Designing a minibinder against a Strongyloidea fibronectin type-III domain-containing protein

The target was a fibronectin type-III domain-containing protein from Strongyloidea, possibly a single domain of it.

Target sequence: MMHSGIGRNPYLPALARVEANPIQKVDVIYSHEVNSVRLQWILEPHIRTDQIAGYDVYVSDDKDRPDSQWRLVRLSNREAALALDNLQSSTEYFVRVNIRNKDGSVIRAPSIYRFKTIDWRHTSRNHVNPFE

Starting binder sequence: MEIEDLKKAVAEYKKGNNTLTIYKYYDEKKGEILYLAVFEDSDENFRIAYEFRAEDYEESVEELKEELEEQ

Here is the predicted structure of the unmutated complex.
């Protein structure tokens, strides 16, 4: 399981590699019935929420895809959560969250979060017993 | 729902740095008892949770234990 290593540029100066992740915690809640997920996050206490214009959430099934080719979901500052539906079953997804500030600056979170979709009711490895 | 609100852990499984904890709770919106299986990596501030119904308990737990072993 790999999380944040891909997003770091190894040629940056050592001090520039100090992790300054603005996101304290990410929860991913997956519902297999509709093959959807809810992402939600909490910011580090020092992040000024009154300065936030919104969030840019990038989603991909390929961690190495160029950034411009990730699916982009733009959220308002009223939401620190995102629901994704119509996902492919048995697929690993990668997520990045950027903070868009009102002054136009962008805080890029250094972490790449991952989750895998599972369709338990319809998988070939389902151990369904005919006794419902 | 907030994962921090969960109080009734009914099972726990560990492999390496990963922990799978299964919580039982009542979902007032749906009017039923549900389970939330929470994967945690001790090295990350990241959790992934799988919600499932009581009738799916054994199937869901078996699949998630297999996922835990693949870590």

All structures, and every verdict on whether a swap strengthened, weakened or preserved binding, were computed rather than measured.

Round 1. The first swap was Ile33Thr, and the predicted call was no real change in binding. It put a small polar side chain in place of a hydrophobic one in the binder's third strand. Neither version could be placed reliably on the target, so there were no contacts to compare, and the starting design stayed.

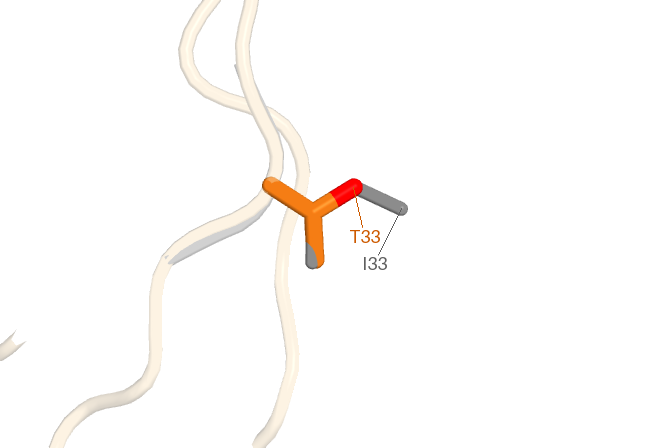
Ile33Thr, with the old binder laid onto the new pose and no target residue near enough to draw; close-ups show old side chains in gray, new ones in orange and target residues in blue. Only one of the repeated predictions is pictured each time, with dashes for its possible hydrogen bonds; the text counts only contacts that most of the models share.

Round 2. Binding was evaluated for Phe46Met, which was predicted to help greatly. The binder now took a definite position, with Met46, in its fourth strand, resting against target Val26, Val28 and Arg114. A flexible methionine may have fitted this surface where a rigid ring could not. The swap was carried forward.

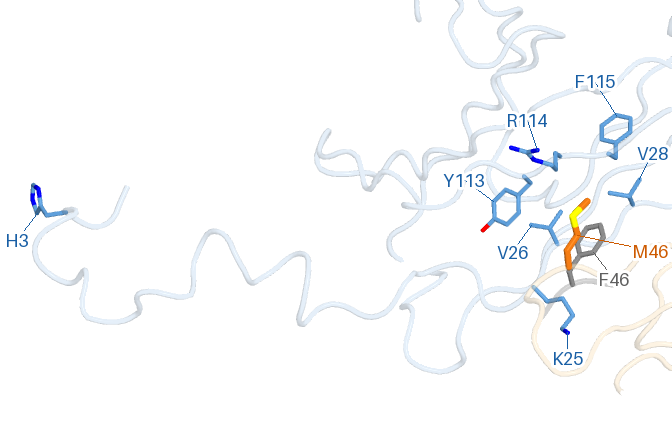
Phe46Met among target residues including Val26, Val28, Tyr113 and Arg114.

Round 3. Predicted binding after Glu55Asn was on par with that of the best design so far. Neither side chain made lasting contact with the target from this binder loop, which probably explains why removing the charge mattered little. The swap was not kept.

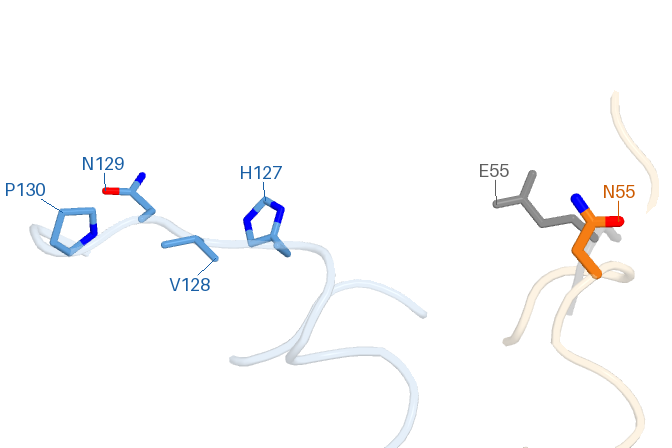
Glu55Asn with target His127, Val128, Asn129 and Pro130.

Round 4. With Glu44Asp and Glu63Asp in place, the binder was expected to bind about as well as before. In a binder loop, Glu44 had only grazed target Lys25. In the binder's helix, Glu63 had lain against target Trp120 and Arg121, with a salt bridge to Arg121 and a hydrogen bond to His122. Neither of the shorter aspartates held a contact, and binder Arg47 stopped packing against target Asp27, though binder Asn45 gained a hydrogen bond to the backbone of target Ile23. The Glu63 contacts thus seemed dispensable. Neither swap was kept.

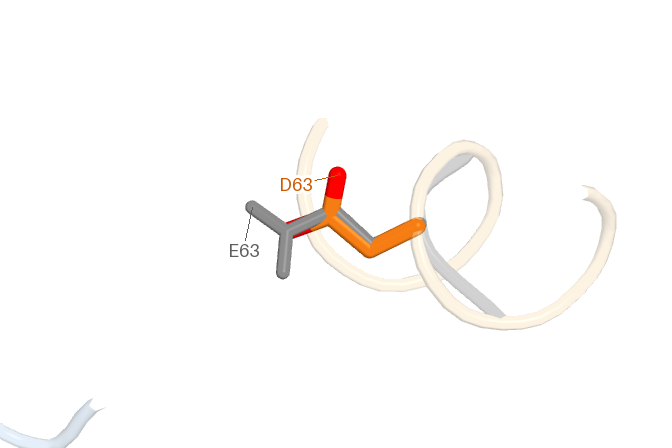
Glu63Asp, with the old binder laid onto the new pose and no target residue near enough to draw.

Round 5. Next came Arg47His, and the predicted call was weaker binding. In the binder's fourth strand, Arg47 had lain along target Lys25 and Asp27 and formed a salt bridge with Asp27. Histidine kept the backbone hydrogen bonds to target Val26 and Val28, but its side chain offered only a hydrogen bond to Asp27. Arginine's reach and positive charge probably mattered, and a new salt bridge from binder Glu4 to target Lys25 did not make up the difference. Arg47 stayed.

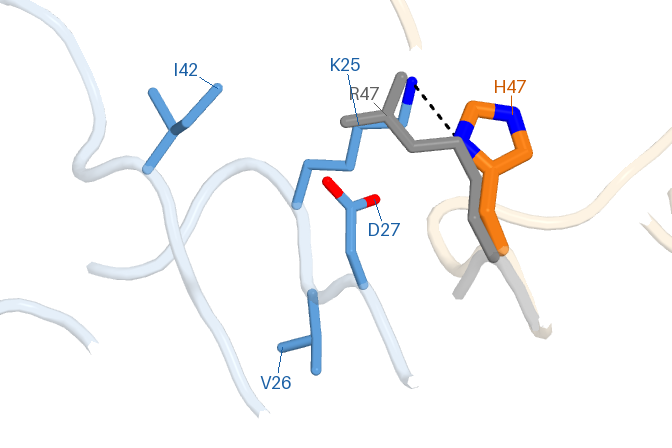
Arg47His with target Lys25, Val26, Asp27 and Ile42.

Round 6. Binding was evaluated for Ile48Phe, which brought a large predicted gain. Ile48, also in the fourth strand, had leaned on target Tyr30, whereas phenylalanine met target Val28 and Phe115. The larger aromatic side chain plausibly covered this hydrophobic patch more fully. Among other adjustments, binder Tyr50 reached target Pro130, binder Met46 left Val28, and binder Glu2 lost a hydrogen bond to target Gln40. Phe48 joined Met46 in the best design so far.

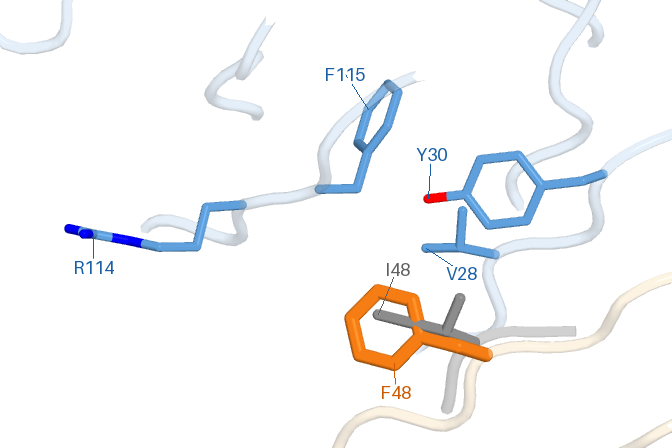
Ile48Phe with target Val28, Tyr30, Arg114 and Phe115.

Round 7. Modelled binding after Ile3Arg and Asn45Arg was worse than that of the best design so far. Ile3, in a binder loop, had touched target Asp27, and arginine lost that contact despite its complementary charge. In the fourth strand, Arg45 kept the backbone bond to target Val26 and added packing against target Gln24, a hydrogen bond to the backbone of target Ile23 and a salt bridge to the target's Glu44. The binder also shifted, and its Lys30 came away from target His32. New contacts at one position did not ensure a better design, though neither swap could be blamed alone. Both were dropped.

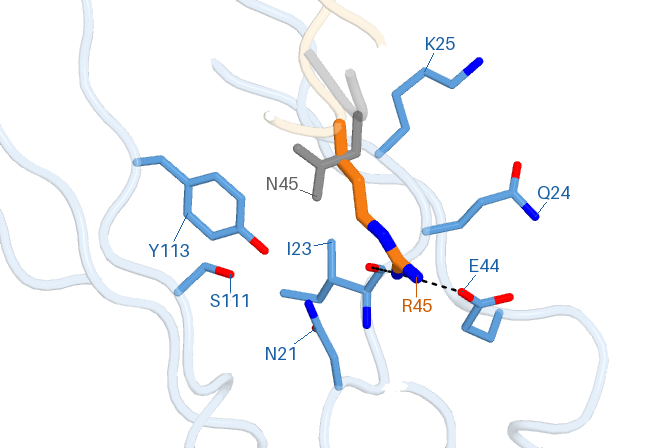
Asn45Arg among target residues including Ile23, Gln24, Lys25 and Glu44.

Round 8. With Asn45Phe and Glu51Met in place, the binder was expected to bind far more weakly. Toward opposite ends of the fourth strand, Asn45 had paired its backbone with target Val26 and Glu51 with target Tyr30. Glu51 had also touched target His32 and hydrogen-bonded to its backbone and side chain. The binder shifted, and neither hydrophobic replacement stayed in contact, suggesting that the strand pairing had loosened at both ends. The two effects could not be separated, and both swaps were discarded.

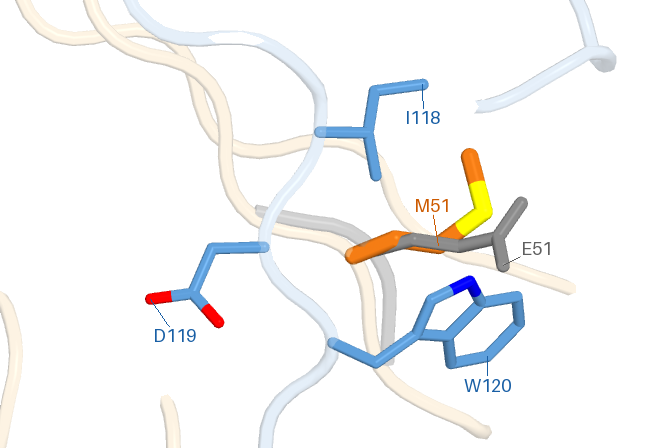
Glu51Met, with the old binder laid onto the new pose, beside target Ile118, Asp119 and Trp120.

Round 9. Met1Tyr and Arg53His were tried together, and the predicted call was much weaker binding. Both sat in binder loops. Met1 had brushed target Ile29 and Gln40, and tyrosine settled against Ile29, while histidine met target His32 as arginine had. These contacts did not explain so large a drop. Elsewhere, binder Phe48 and Glu51 gained some packing, but Glu51 lost its hydrogen bond to the backbone of target His32, which may have contributed. Neither swap was kept.

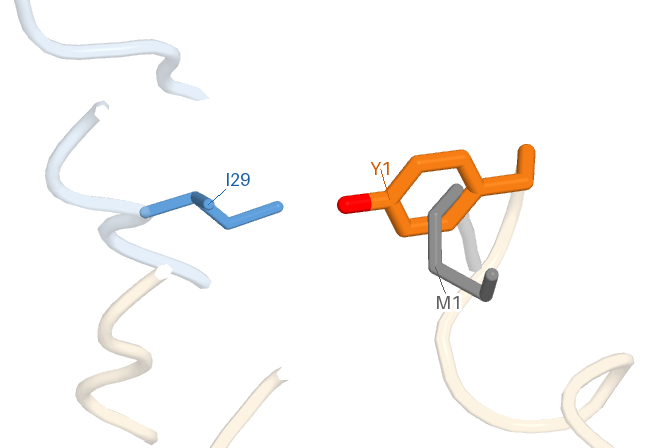
Met1Tyr beside target Ile29.

Round 10. Binding was evaluated for Lys30Glu with Arg47Pro, a pair predicted to hurt it badly. The binder no longer had a reliable position on the target. Its loop residue Lys30 had touched target His32 and formed a salt bridge with target Glu33, which a glutamate would tend to repel. Arg47 had paired with the backbone of target Val26 and Val28 and bridged to Asp27, and proline has neither a backbone amide hydrogen nor a charge. Either swap could have done the damage, and both were dropped.

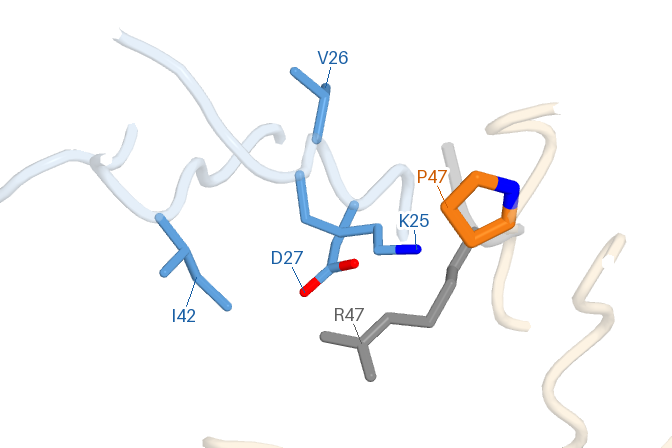
Arg47Pro, laid onto the earlier design's pose, with target Lys25, Val26, Asp27 and Ile42.

Round 11. Computed binding after Glu51Leu was far worse than that of the best design so far. Glu51 had bonded to target Tyr30 and His32. With leucine the binder docked differently, and this position lay against target Ile118 and Trp120, pairing its backbone with Asp119 and Arg121. Leucine's side chain cannot form hydrogen bonds, so the result suggested that the polar links to His32 helped align the strand. Glu51 stayed.

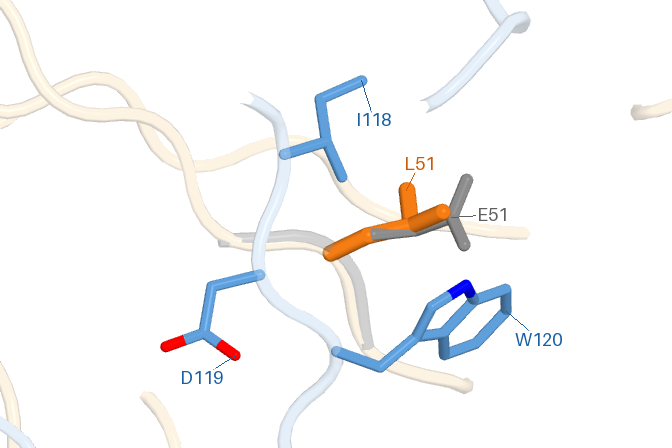
Glu51Leu, with the old binder laid onto the new pose, beside target Ile118, Asp119 and Trp120.

Round 12. With Glu44Asp alone in place, the binder was expected to bind much as before. Both residues made the same backbone hydrogen bond with target Lys25, so side-chain length in this loop probably counted for little. Binder Arg47 lost its packing against Lys25 at no evident cost. The swap was not adopted.

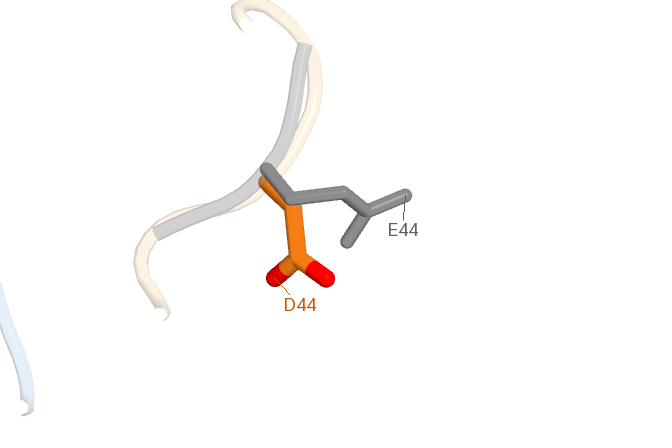
Glu44Asp, with no target residue near enough to draw.

Round 13. Glu2Ser and Leu36Tyr came next, and the predicted call was stronger binding. In the binder's opening loop, serine only grazed target Gln40, as glutamate had. In the third strand, Tyr36 packed against target Ile29, which leucine had scarcely reached. The binder shifted, so that its Met1 also met Ile29 and made a backbone hydrogen bond with target Arg38, while its Lys30, Glu44 and Tyr50 let go of target His32, Lys25 and Pro130, respectively. Better coverage of hydrophobic Ile29 was a plausible cause, but neither swap was tested alone. Both were carried forward.

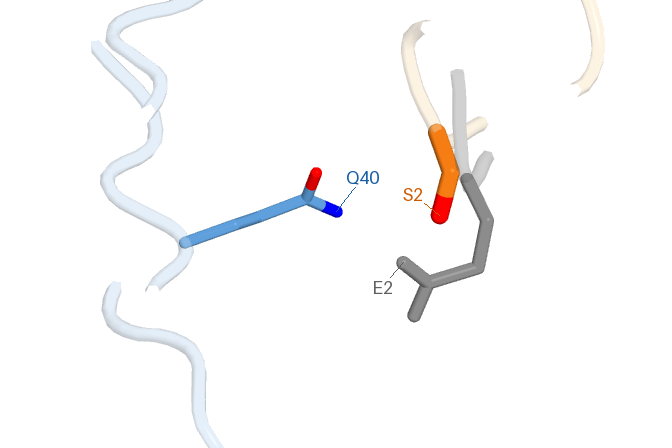
Glu2Ser beside target Gln40.

Round 14. Binding was evaluated for Glu51Leu with Ser60Arg, which brought a large predicted loss. Leu51 kept the backbone pairing with target Tyr30 and touched target Phe131, but gave up glutamate's packing against Ser31 and His32 and its hydrogen bond to the His32 backbone. In the binder's helix, Ser60 had touched target Trp120 and hydrogen-bonded to His122, whereas arginine merely skimmed target Ile118. Binder Met1 and Leu64 lost contacts too. Round 11 made the leucine the likelier culprit, and neither swap was kept.

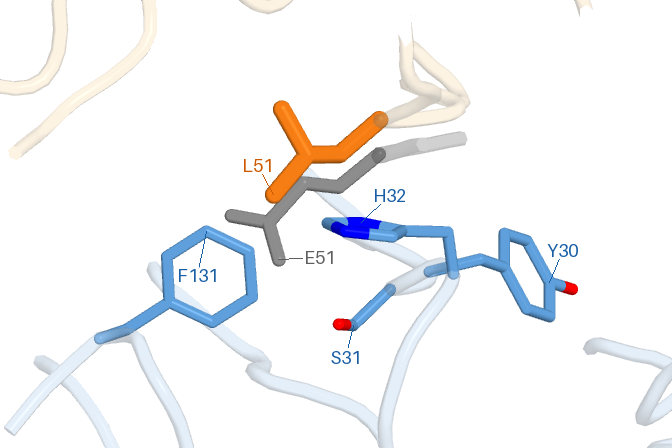
Glu51Leu with target Tyr30, Ser31, His32 and Phe131.

Round 15. Predicted binding after Ser60Arg alone was level with that of the best design so far. Serine's contacts with target Trp120 and His122 gave way to a glancing touch on Thr123, and binder Leu64 again left Trp120. These helix contacts therefore appeared to add little, pointing to Glu51Leu as the cause of the previous loss. Ser60 stayed.

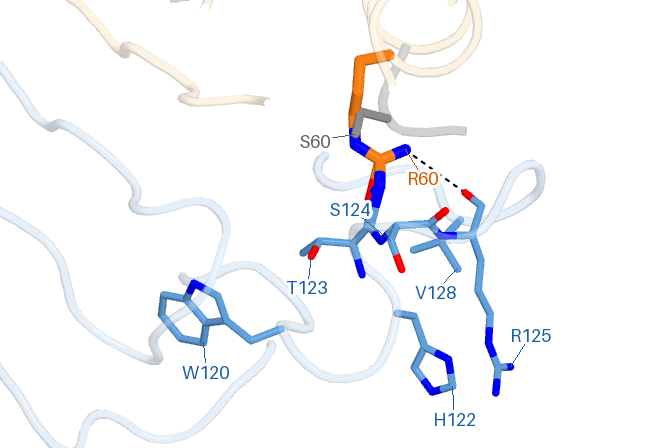
Ser60Arg among target residues including Trp120, His122 and Thr123.

Round 16. With Glu51Leu and Lys65Arg in place, the binder was expected to bind far less well. It could not be docked with any certainty. Lys65, in the helix, had made no lasting target contact, and arginine preserved its charge. Losing Glu51's hold on target Ser31 and His32 was the more probable cause. Both swaps were rejected.

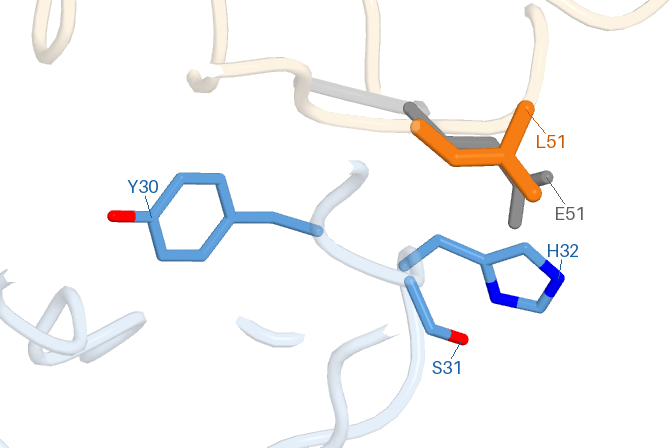
Glu51Leu, laid onto the earlier design's pose, with target Tyr30, Ser31 and His32.

Round 17. Glu51Leu was tried by itself, now on the design carrying Ser2 and Tyr36, and the predicted call was much weaker binding. Where glutamate had engaged target Tyr30, Ser31 and His32, leucine left the binder without a dependable placement. This swap was thus sufficient for a large loss without Lys65Arg, and it was discarded.

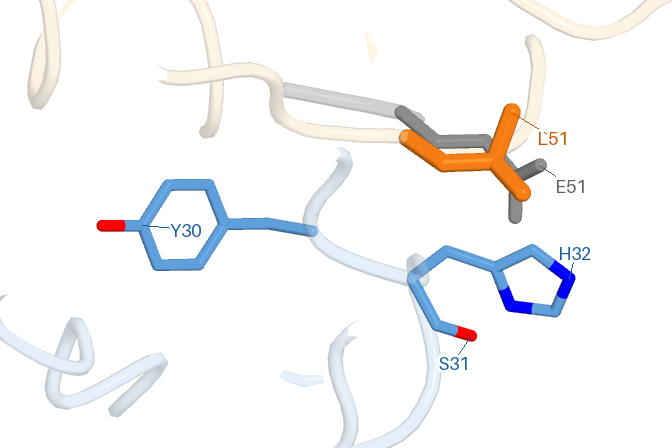
Glu51Leu as a single swap, overlaid on the earlier design's pose beside target Tyr30, Ser31 and His32.

Round 18. Binding was evaluated for Tyr50Ala, which was predicted to hurt it severely. From the fourth strand, Tyr50 had nestled against target Tyr30, Ile118 and Trp120. With alanine, no convincing complex emerged, probably because a methyl group could not fill the space among those bulky side chains. Tyr50 stayed.

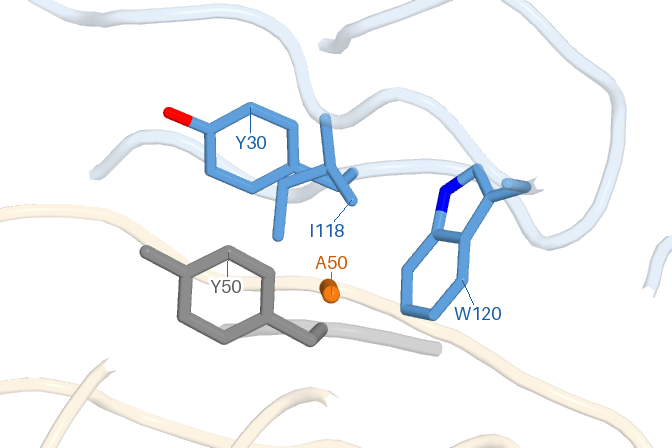
Tyr50Ala, laid onto the earlier design's pose, with target Tyr30, Ile118 and Trp120.

The best design overall came from round 13 and carried Glu2Ser, Leu36Tyr, Phe46Met and Ile48Phe. It was predicted to bind far better than the starting design, with a confidently modelled interface.

Final binder sequence: MSIEDLKKAVAEYKKGNNTLTIYKYYDEKKGEILYYAVFEDSDENMRFAYEFRAEDYEESVEELKEELEEQ

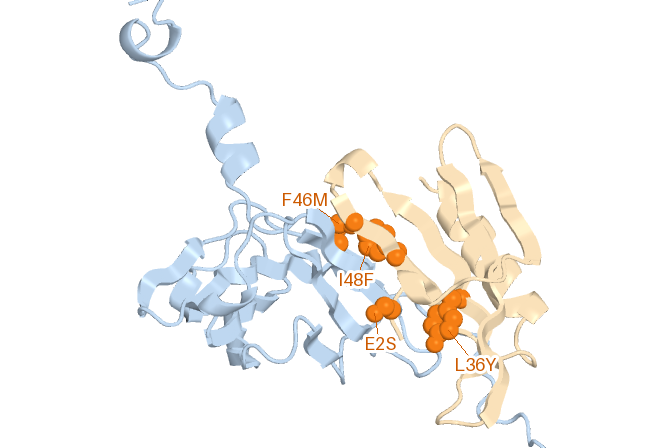
The whole final complex, with the target in pale blue, the binder in pale orange and side chains that differ from the start as orange spheres.

The predictions favored a binder whose fourth strand paired with the target's strand, with binder residues 45, 47, 49 and 51 making backbone hydrogen bonds to target Val26, Val28 and Tyr30. On one face of that binder strand they favored sizeable hydrophobic side chains: a flexible methionine at 46 against target Val26, Tyr113 and Arg114, a phenylalanine at 48 against Val28, Tyr30 and Phe115, and a tyrosine at 50 against Tyr30, Ile118 and Trp120. On the other face they favored long, charged ones: arginine at 47 for target Asp27, and glutamate at 51 for target His32. Tyrosine at 36, covering target Ile29, was favored in combination with serine at 2.

The predictions went against histidine at binder position 47, alanine at 50 and, repeatedly, leucine at 51. Proline at 47, methionine at 51 and bulky residues at 45 also fared poorly, as did the swaps at 1, 3, 30 and 53, though all of these were tried only in pairs. The swaps at loop positions 44 and 55 and helix positions 60 and 63 made little difference, so the predicted interface appeared to rest mainly on the paired strand and its side chains.